Student: The target is a bacterial SRPBCC family protein, with this sequence: MAHGEASVLIRRPAKEILDFVMDLQRYREVDDKIGPIRWLQREGDTVTFRFRPRLLGLPGPSTTQRVVRTGDERIDITPVPSWQDRILRFKGTFTCADHPDGTVVTRRLDFDFSRPLAVALDSVVTRWLGGDVPRELAAVKARLEG

The starting antibody Fv, numbered sequentially along each chain, is: VH: QVQLQQSGAELVRPGTSVKISCKASGYTFTDYDMGWVKQRPGHGLEWIGDIDPEDGDTNYNEKFKGKATLTADTSSSTAYMQLSSLTSEDSAVYFCATTYKGGKYWGQGTTLTVSS VL: DIQMTQSSSSFSVSLGDRTTITCKASEDVFSYLAWFQQKPGNAPRLLISGTNILQTGVPSRFSGSGSGKDYTLSITSLQTEDVATYYCQQTNGPSPTFGGGTKLEIK

The two are predicted to dock like this:
């Protein structure tokens, strides 16, 4: 399993941060893993969207993901079930913790590749995420605090 | 500059089929969906469906399933809409529109007249 | 499908006046709403996206507002070139839909 995790202090309330993450047309401006969005549907605290993902800087086949917000605490991101689950499943989260100077945001991604692909990709993707996730969070911090 | 150039007007008989083309230039054709819209006098604008040119995936308005078939040729950057089993209710102006820049760019329209 | 209703099919308005065109959705569209202008013989022209984002080249006398199910297009200081039919469009989901259109006429 490949994974990436980072945390950053953002000098904004958790509500404002998670409002920004849920605005995926804006959020993709700071997250290069989200390519073109084909459609997006919001229903309450859930957004379902279809887009072209990018991993290792390379485009992949279009996928549909469900983004679920729980209050001012967290966002959970899971794939809508599809044939792609046989090749790759992923899980994403944003979690918020209070801090005297704002909010500590933890971003985590997990990628579960099929066994043949896992042999080739787990360490490469994990290494790449070690750079990408902190860069994503720094971009979020810059956008919101600027 | 972005352009969507549609094929010319069509005059056809009921019961036949027609294929309308939409040639894209000035942006990456395969990165964005191509949508199709029908306009009849007094009926406003109706979204027919859209196609992802990269993999051919389509999404249709239920009212047009079985009537319209959307395809794309990435080598020529051209989207196509075929309308089958034509009736007088299919007489309209048909537009293509790309999702590039949020629907800013539309073709010039293709007038279809279905007459006996 | 989300139904979009434009309650007025036409308005007669004097030059220089302020005009408001309304659009109501059957369910919340979360500000995923666009406004188009169409003159006879032409393709629709995108004026406003995302409820209130004015497109490049569109005069500042056009503005958009709204939230939830209720959206408006405002034209201040109406000009002769603004005579057209105006359509709203929602894009919240895979099946976008248009309102029925509102034709703007000069008194």
């Amino acid at each position: 399993m490949a994974h990436g995790e980072a945390s950053v202090l953002i000098r904004r309330p958790a509500k404002e941060i998670l409002d920004f993450v849920m605005d995926l047309q804006r959020y993709r401006e700071v997250d290069d893993k989200i390519g073109p969005i084909r459609w997006l549907q919001r229903e309450g605290d859930t957004v379902t969207f279809r887009f072209r993902p990018r991993l290792l800087g390379l485009p992949g086949p279009s996928t549909t993901q469900r983004v679920v917000r729980t209050g001012d605490e967290r966002i959970d991101i899971t794939p809508v079930p599809s044939w792609q689950d046989r090749i790759l499943r992923f899980k994403g989260t944003f979690t918020c913790a209070d801090h005297p100077d704002g909010t500590v945001v933890t971003r985590r991604l997990d990628f579960d590749f099929s066994r043949p692909l896992a042999v080739a990709l787990d360490s490469v993707v994990t290494r790449w995420l070690g750079g990408d996730v902190p860069r994503e969070l720094a971009a979020v911090k810059a956008r919101l605090e600027g | 500059q972005v352009q969507l150039q549609q094929s010319g007007a069509e005059l056809v008989r009921p019961g036949t089929s027609v294929k309308i083309s939409c040639k894209a230039s000035g942006y990456t054709f395969t990165d964005y969906d191509m949508g199709w819209v029908k306009q009849r006098p007094g009926h406003g604008l109706e979204w027919i469906g859209d196609i992802d040119p990269e993999d051919g995936d389509t999404n249709y308005n239920e009212k047009f399933k079985g009537k319209a078939t959307l395809t794309a040729d990435t080598s020529s950057s051209t989207a196509y809409m075929q309308l089958s089993s034509l009736t007088s209710e299919d007489s309209a102006v048909y537009f293509c529109a790309t999702t590039y820049k949020g629907g800013k760019y539309w073709g010039q329209g293709t007038t279809l007249t279905v007459s006996s | 499908d989300i139904q979009m209703t434009q309650s007025s099919s036409s308005f007669s308005v004097s030059l220089g006046d302020r005009t408001t065109i309304t659009c109501k959705a059957s369910e919340d569209v979360f500000s995923y709403l666009a406004w188009f202008q169409q003159k006879p013989g032409n393709a629709p022209r995108l004026l406003i996206s995302g409820t209130n984002i004015l497109q490049t080249g569109v005069p500042s006398r056009f503005s958009g507002s709204g939230s939830g199910k209720d959206y408006t297009l405002s034209i201040t200081s109406l000009q002769t070139e603004d005579v057209a039919t105006y359509y709203c469009q929602q894009t919240n989901g895979p099946s976008p839909t248009f309102g029925g259109g509102t034709k703007l006429e000069i008194k």

Tutor: Every structure and binding effect here is inferred by computation rather than observed.

Student: The first trial combines heavy-chain Asp57→Tyr and light-chain Pro94→Ser. The aspartate forms a salt bridge with target Arg50, and the proline rests against target Trp39. Does predicted binding rise, fall or hold?

Tutor: It falls sharply, and no reliable pose emerges. Losing either the charge pair or the ring contact could be responsible.

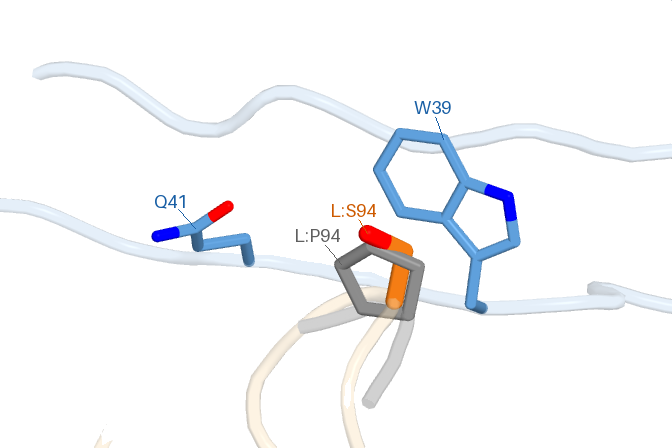
Light-chain Pro94→Ser beside target Trp39 and Gln41, with the old side chain gray, the new one orange and target residues blue. In every panel, a dashed line is a polar contact in that particular model; the text goes by what most predictions agree on, which may be fewer bonds.

Student: Do heavy-chain Glu54→Leu and light-chain Gly93→Tyr improve or worsen modelled binding? The glutamate pairs with target Arg52, and the glycine makes a backbone-to-backbone hydrogen bond with target Leu40.

Tutor: They worsen it greatly, leaving the pose uncertain. Leucine cannot form the salt bridge, and tyrosine may crowd the backbones, but their effects cannot be separated.

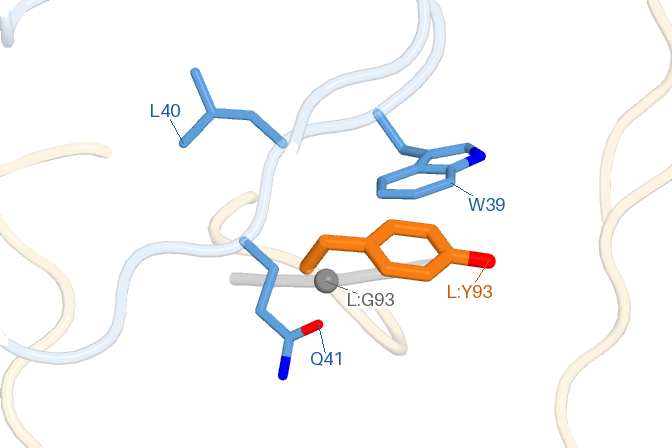
Light-chain Gly93→Tyr with target Trp39, Leu40 and Gln41.

Student: Light-chain Phe30, in CDR-L1, lies against target Arg42 and Glu43. Does the Phe30→His variant hold on more tightly?

Tutor: Seemingly not; its predicted grip stays similar. Histidine packs against target Arg42 and hydrogen-bonds to its backbone, so another ring appears acceptable. Elsewhere, heavy-chain Asp55 gains a hydrogen bond to target Ser62, while heavy-chain Asp52 loses its salt bridge to target Arg38.

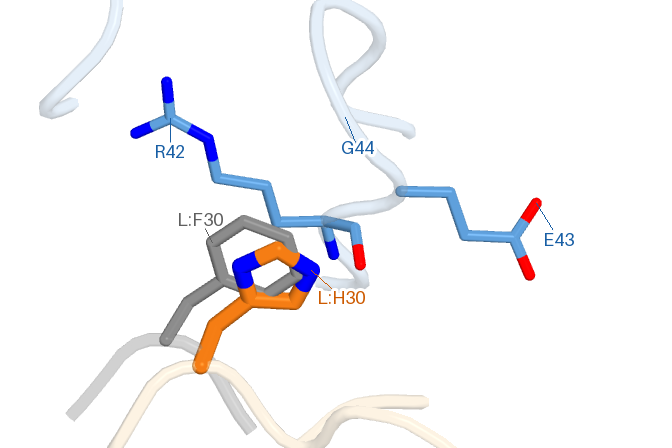
Light-chain Phe30→His with target Arg42, Glu43 and Gly44.

Student: What do light-chain Phe30→Gln and Asn92→Tyr do to the complex? Besides the phenylalanine's packing, they involve an asparagine that touches target Gln41 and hydrogen-bonds to the backbone of target Arg42.

Tutor: They weaken it greatly in the prediction, with no trustworthy pose. Both alter contacts around target Arg42, and either could be costly.

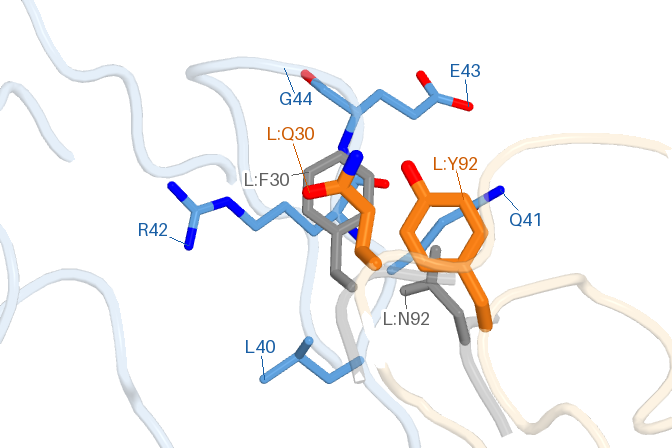
Light-chain Phe30→Gln and Asn92→Tyr, overlaid on the earlier pose, with target Leu40 through Gly44.

Student: I need a binder at least as good as the running best. Does light-chain Phe30→Asn alone, at that contact with target Arg42 and Glu43, clear the bar?

Tutor: No, it is predicted to fall short, and its placement is uncertain. Since histidine is tolerated, polarity alone is an unlikely cause; asparagine probably lacks a ring's broad packing surface.

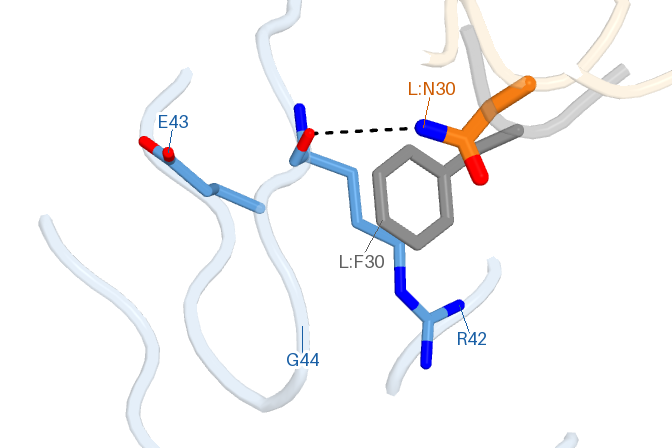
Light-chain Phe30→Asn with target Arg42, Glu43 and Gly44.

Student: Can light-chain Phe30→Tyr with Gly93→Ile be regarded as beneficial? The old residues meet target Arg42 and Glu43, and the target Leu40 backbone, respectively.

Tutor: No, the pair is computed to be highly detrimental and yields no dependable pose. Tyrosine retains a ring, so I suspect the branched isoleucine, though this trial cannot establish that.

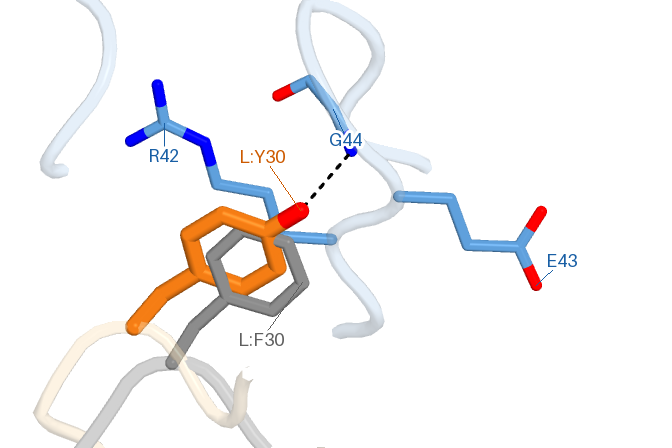
Light-chain Phe30→Tyr with target Arg42, Glu43 and Gly44.

Student: Take light-chain Gly93→Leu by itself, at the backbone bond to target Leu40. Does it raise, lower or preserve predicted binding?

Tutor: It lowers it drastically, without a convincing pose. Here the glycine's replacement alone suffices. Glycine, lacking a side chain, may let CDR-L3 approach the target strand closely or adopt a bend that other residues resist.

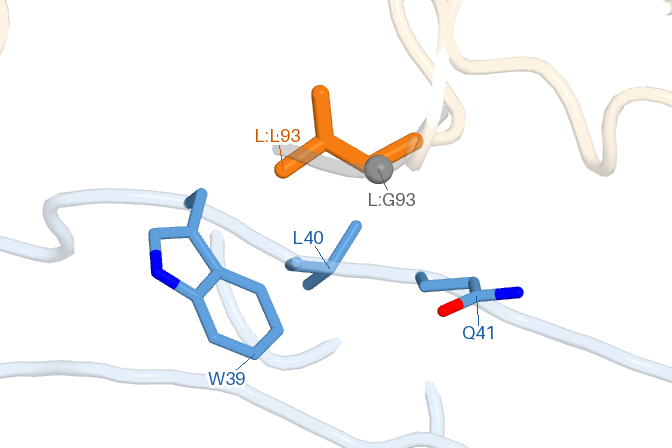
Light-chain Gly93→Leu with target Trp39, Leu40 and Gln41.

Student: Do light-chain Phe30→Ile and Pro94→Asp improve or worsen things? The phenylalanine covers target Arg42 and Glu43, and the proline meets target Trp39.

Tutor: They worsen modelled binding considerably, and the pose is unresolved. Isoleucine may fit less well than a flat ring, while aspartate gives up proline's rigidity and nonpolar surface.

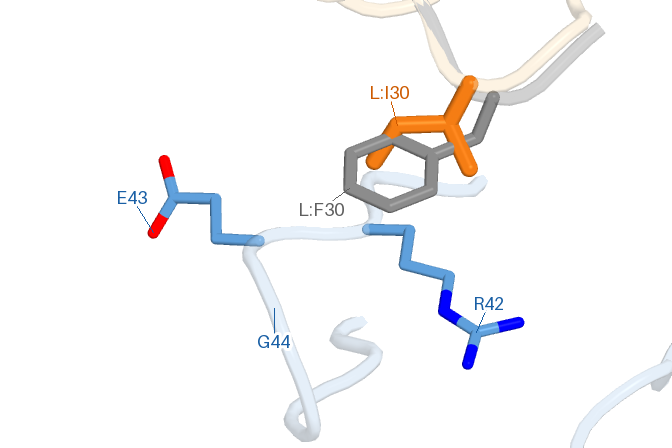
Light-chain Phe30→Ile, overlaid on the earlier pose, with target Arg42, Glu43 and Gly44.

Student: Does a variant with heavy-chain Asp31→Glu and light-chain Phe30→Tyr hold on more tightly? The aspartate bridges to target Arg52, and the phenylalanine sits against target Arg42 and Glu43.

Tutor: Seemingly yes, by the prediction, and both changes enter the running best. Tyrosine keeps the packing and adds a hydrogen bond to the backbone of target Gly44. The glutamate loses the salt bridge and only grazes target Pro36. The added bond is a plausible explanation, but neither change is tested alone.

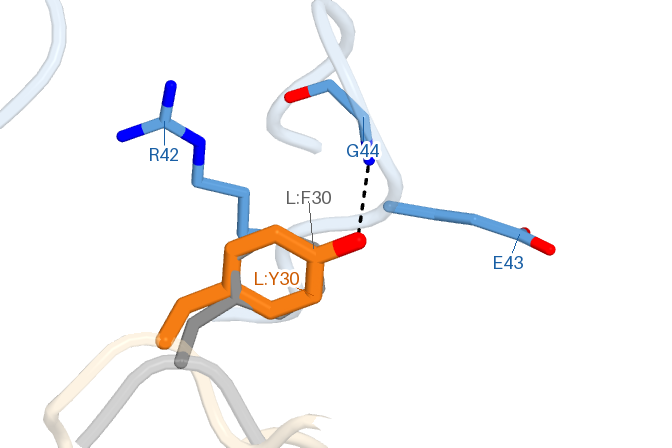
Light-chain Phe30→Tyr with target Arg42, Glu43 and Gly44.

Student: What do light-chain Tyr30→Ser and Gly93→Tyr do to the complex's strength? The old residues bond to the backbone at target Gly44 and Leu40, respectively.

Tutor: They are predicted to weaken it severely, with no credible pose. Serine keeps a hydroxyl but lacks the ring and reach, and bulk at the glycine is already suspect.

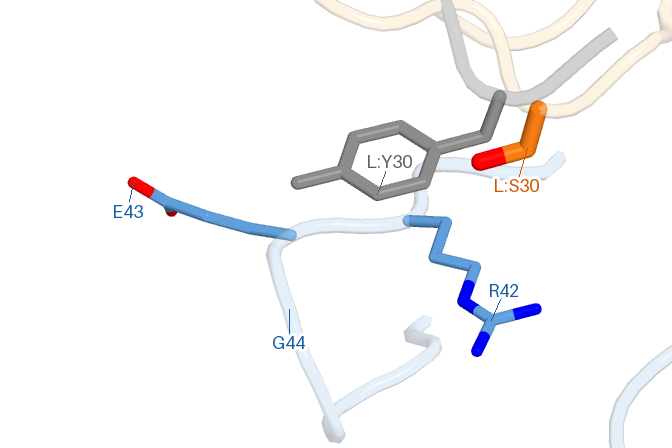
Light-chain Tyr30→Ser, overlaid on the earlier pose, with target Arg42, Glu43 and Gly44.

Student: Light-chain Asn52, in CDR-L2, has no consistent target contact. Is Asn52→Asp at least as good as the running best?

Tutor: Yes, it roughly matches it in the prediction, but is not carried forward. Aspartate makes no lasting contact either, so its charge probably has little to act on.

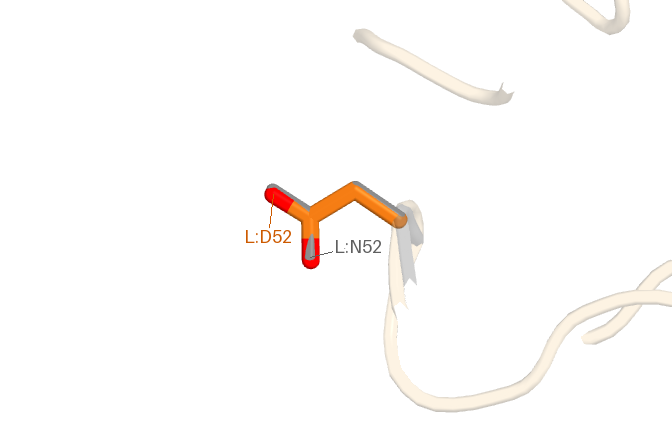
Light-chain Asn52→Asp, with the old binder overlaid on the new pose and no target residue near enough to draw.

Student: Are light-chain Tyr32→Asp and Thr91→Phe beneficial together? The tyrosine packs against target Leu40, which the threonine only brushes.

Tutor: Yes, they are computed to be beneficial, and both join the running best. Aspartate has no persistent target contact, and phenylalanine still only skims target Leu40. The contacts do not explain the gain, and neither change can be credited individually.

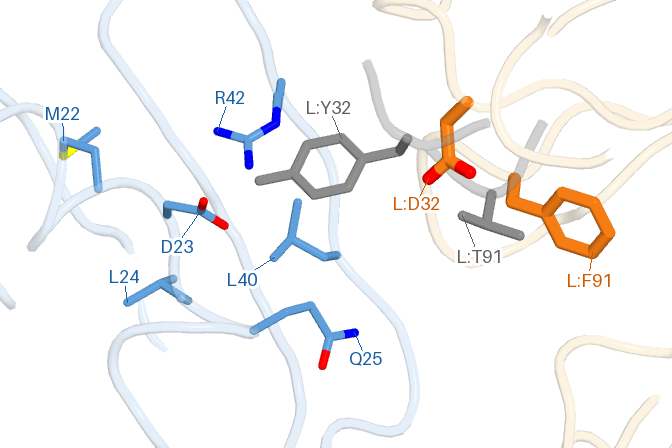
Light-chain Tyr32→Asp and Thr91→Phe with nearby target residues, including Leu24, Leu40 and Arg42.

Student: Heavy-chain Asp52, in CDR-H2, now packs against target Arg38 without a salt bridge. Does Asp52→Leu raise, lower or preserve binding?

Tutor: It raises predicted binding, and this becomes the running best. Leucine packs against both target Arg38 and Arg52. Arginine has a hydrocarbon stem and a flat face, which likely suit a nonpolar neighbor while surrounding acids satisfy its charge.

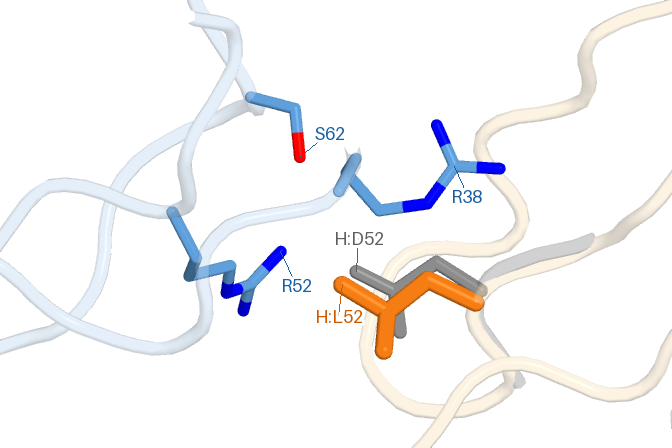
Heavy-chain Asp52→Leu with target Arg38, Arg52 and Ser62.

Student: Do light-chain Asn92→Tyr and Gly93→Thr improve or worsen binding? The old pair hydrogen-bonds to the backbone at target Arg42 and Leu40.

Tutor: They worsen it greatly in the model, and no pose is well supported. Added bulk may disrupt both bonds, though the glycine's loss could be enough.

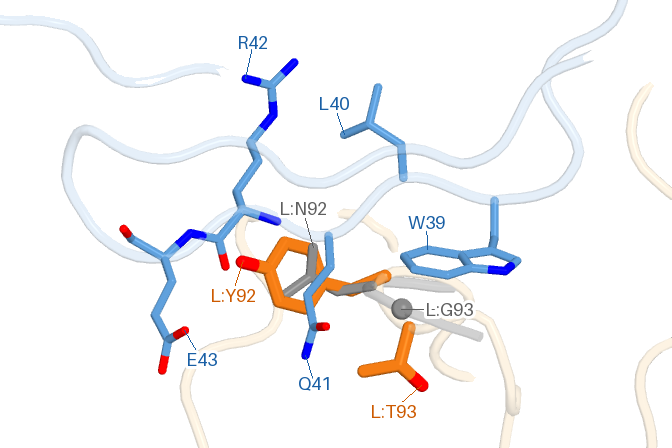
Light-chain Asn92→Tyr and Gly93→Thr, overlaid on the earlier pose, with target Trp39 through Glu43.

Student: Does light-chain Tyr30→Gln with Pro94→Ala give a tighter hold? The tyrosine spans target Arg42 to Gly44, and the proline leans on target Trp39.

Tutor: Seemingly not; the predicted grip loosens greatly, and the placement is doubtful. Both changes remove a ring that packs against the target, so either may contribute.

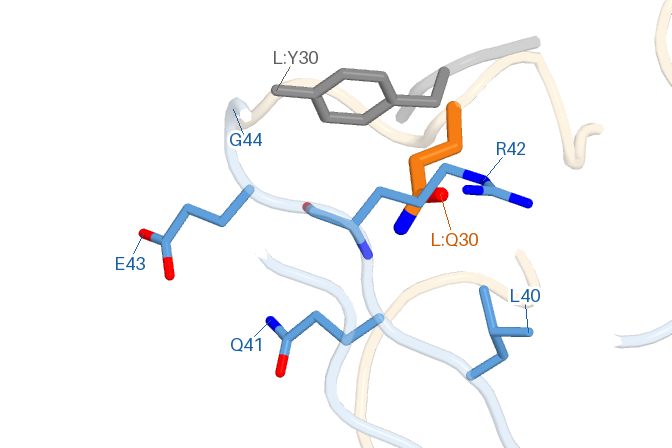
Light-chain Tyr30→Gln, overlaid on the earlier pose, with target Leu40 through Gly44.

Student: Heavy-chain Asp57 now bridges to target Arg38 and Arg50, makes a backbone hydrogen bond with that Arg38, and touches target Ser62. What does Asp57→Lys do to the complex?

Tutor: It weakens it sharply in the prediction, leaving no reliable pose. Lysine probably trades two attractions for repulsion. The earlier tyrosine variant also lacks this acid and fares poorly, though it carries a second change.

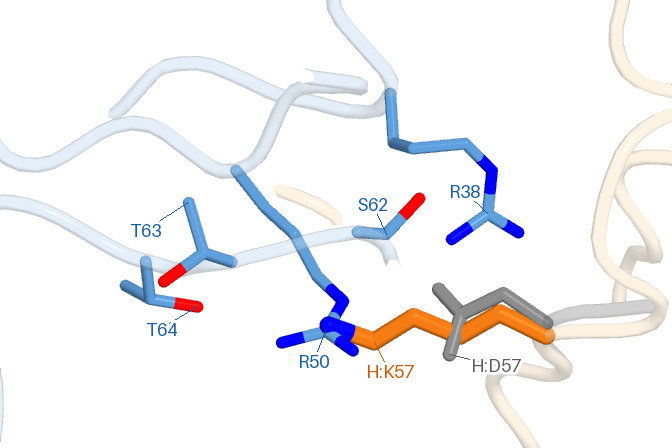
Heavy-chain Asp57→Lys, overlaid on the earlier pose, with target Arg38, Arg50 and Ser62.

Student: Which design is best overall?

Tutor: The one carrying heavy-chain Asp31→Glu and Asp52→Leu with light-chain Phe30→Tyr, Tyr32→Asp and Thr91→Phe. It is predicted to bind far better than the start, with a confidently modelled interface: VH: QVQLQQSGAELVRPGTSVKISCKASGYTFTEYDMGWVKQRPGHGLEWIGDILPEDGDTNYNEKFKGKATLTADTSSSTAYMQLSSLTSEDSAVYFCATTYKGGKYWGQGTTLTVSS VL: DIQMTQSSSSFSVSLGDRTTITCKASEDVYSDLAWFQQKPGNAPRLLISGTNILQTGVPSRFSGSGSGKDYTLSITSLQTEDVATYYCQQFNGPSPTFGGGTKLEIK

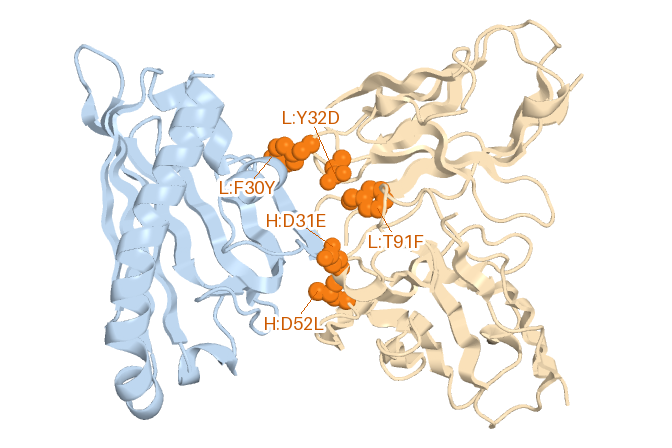
The final complex, with the target pale blue, the binder pale orange and side chains that differ from the start as orange spheres.

Student: What does this target want from a binder?

Tutor: The predictions favor acids around its arginines: heavy-chain Asp33 and Asp50 at target Arg38, Glu54 and Asp55 at target Arg52, and Asp57 between target Arg38 and Arg50. Among those acids, heavy-chain position 52 does better with leucine's nonpolar packing.

Along the target stretch from Trp39 to Gly44, they favor a ring at light-chain position 30, with tyrosine adding a backbone bond, followed by light-chain Asn92 and Gly93 for hydrogen bonding and Pro94 against target Trp39. The evidence for that asparagine and proline is less direct, since they are only changed in pairs with other residues. Light-chain Asp32 and Phe91 are favored together, for unclear reasons.

The things to avoid, on these predictions, are bulk at light-chain position 93, loss of the ring at light-chain position 30, and positive charge at heavy-chain position 57.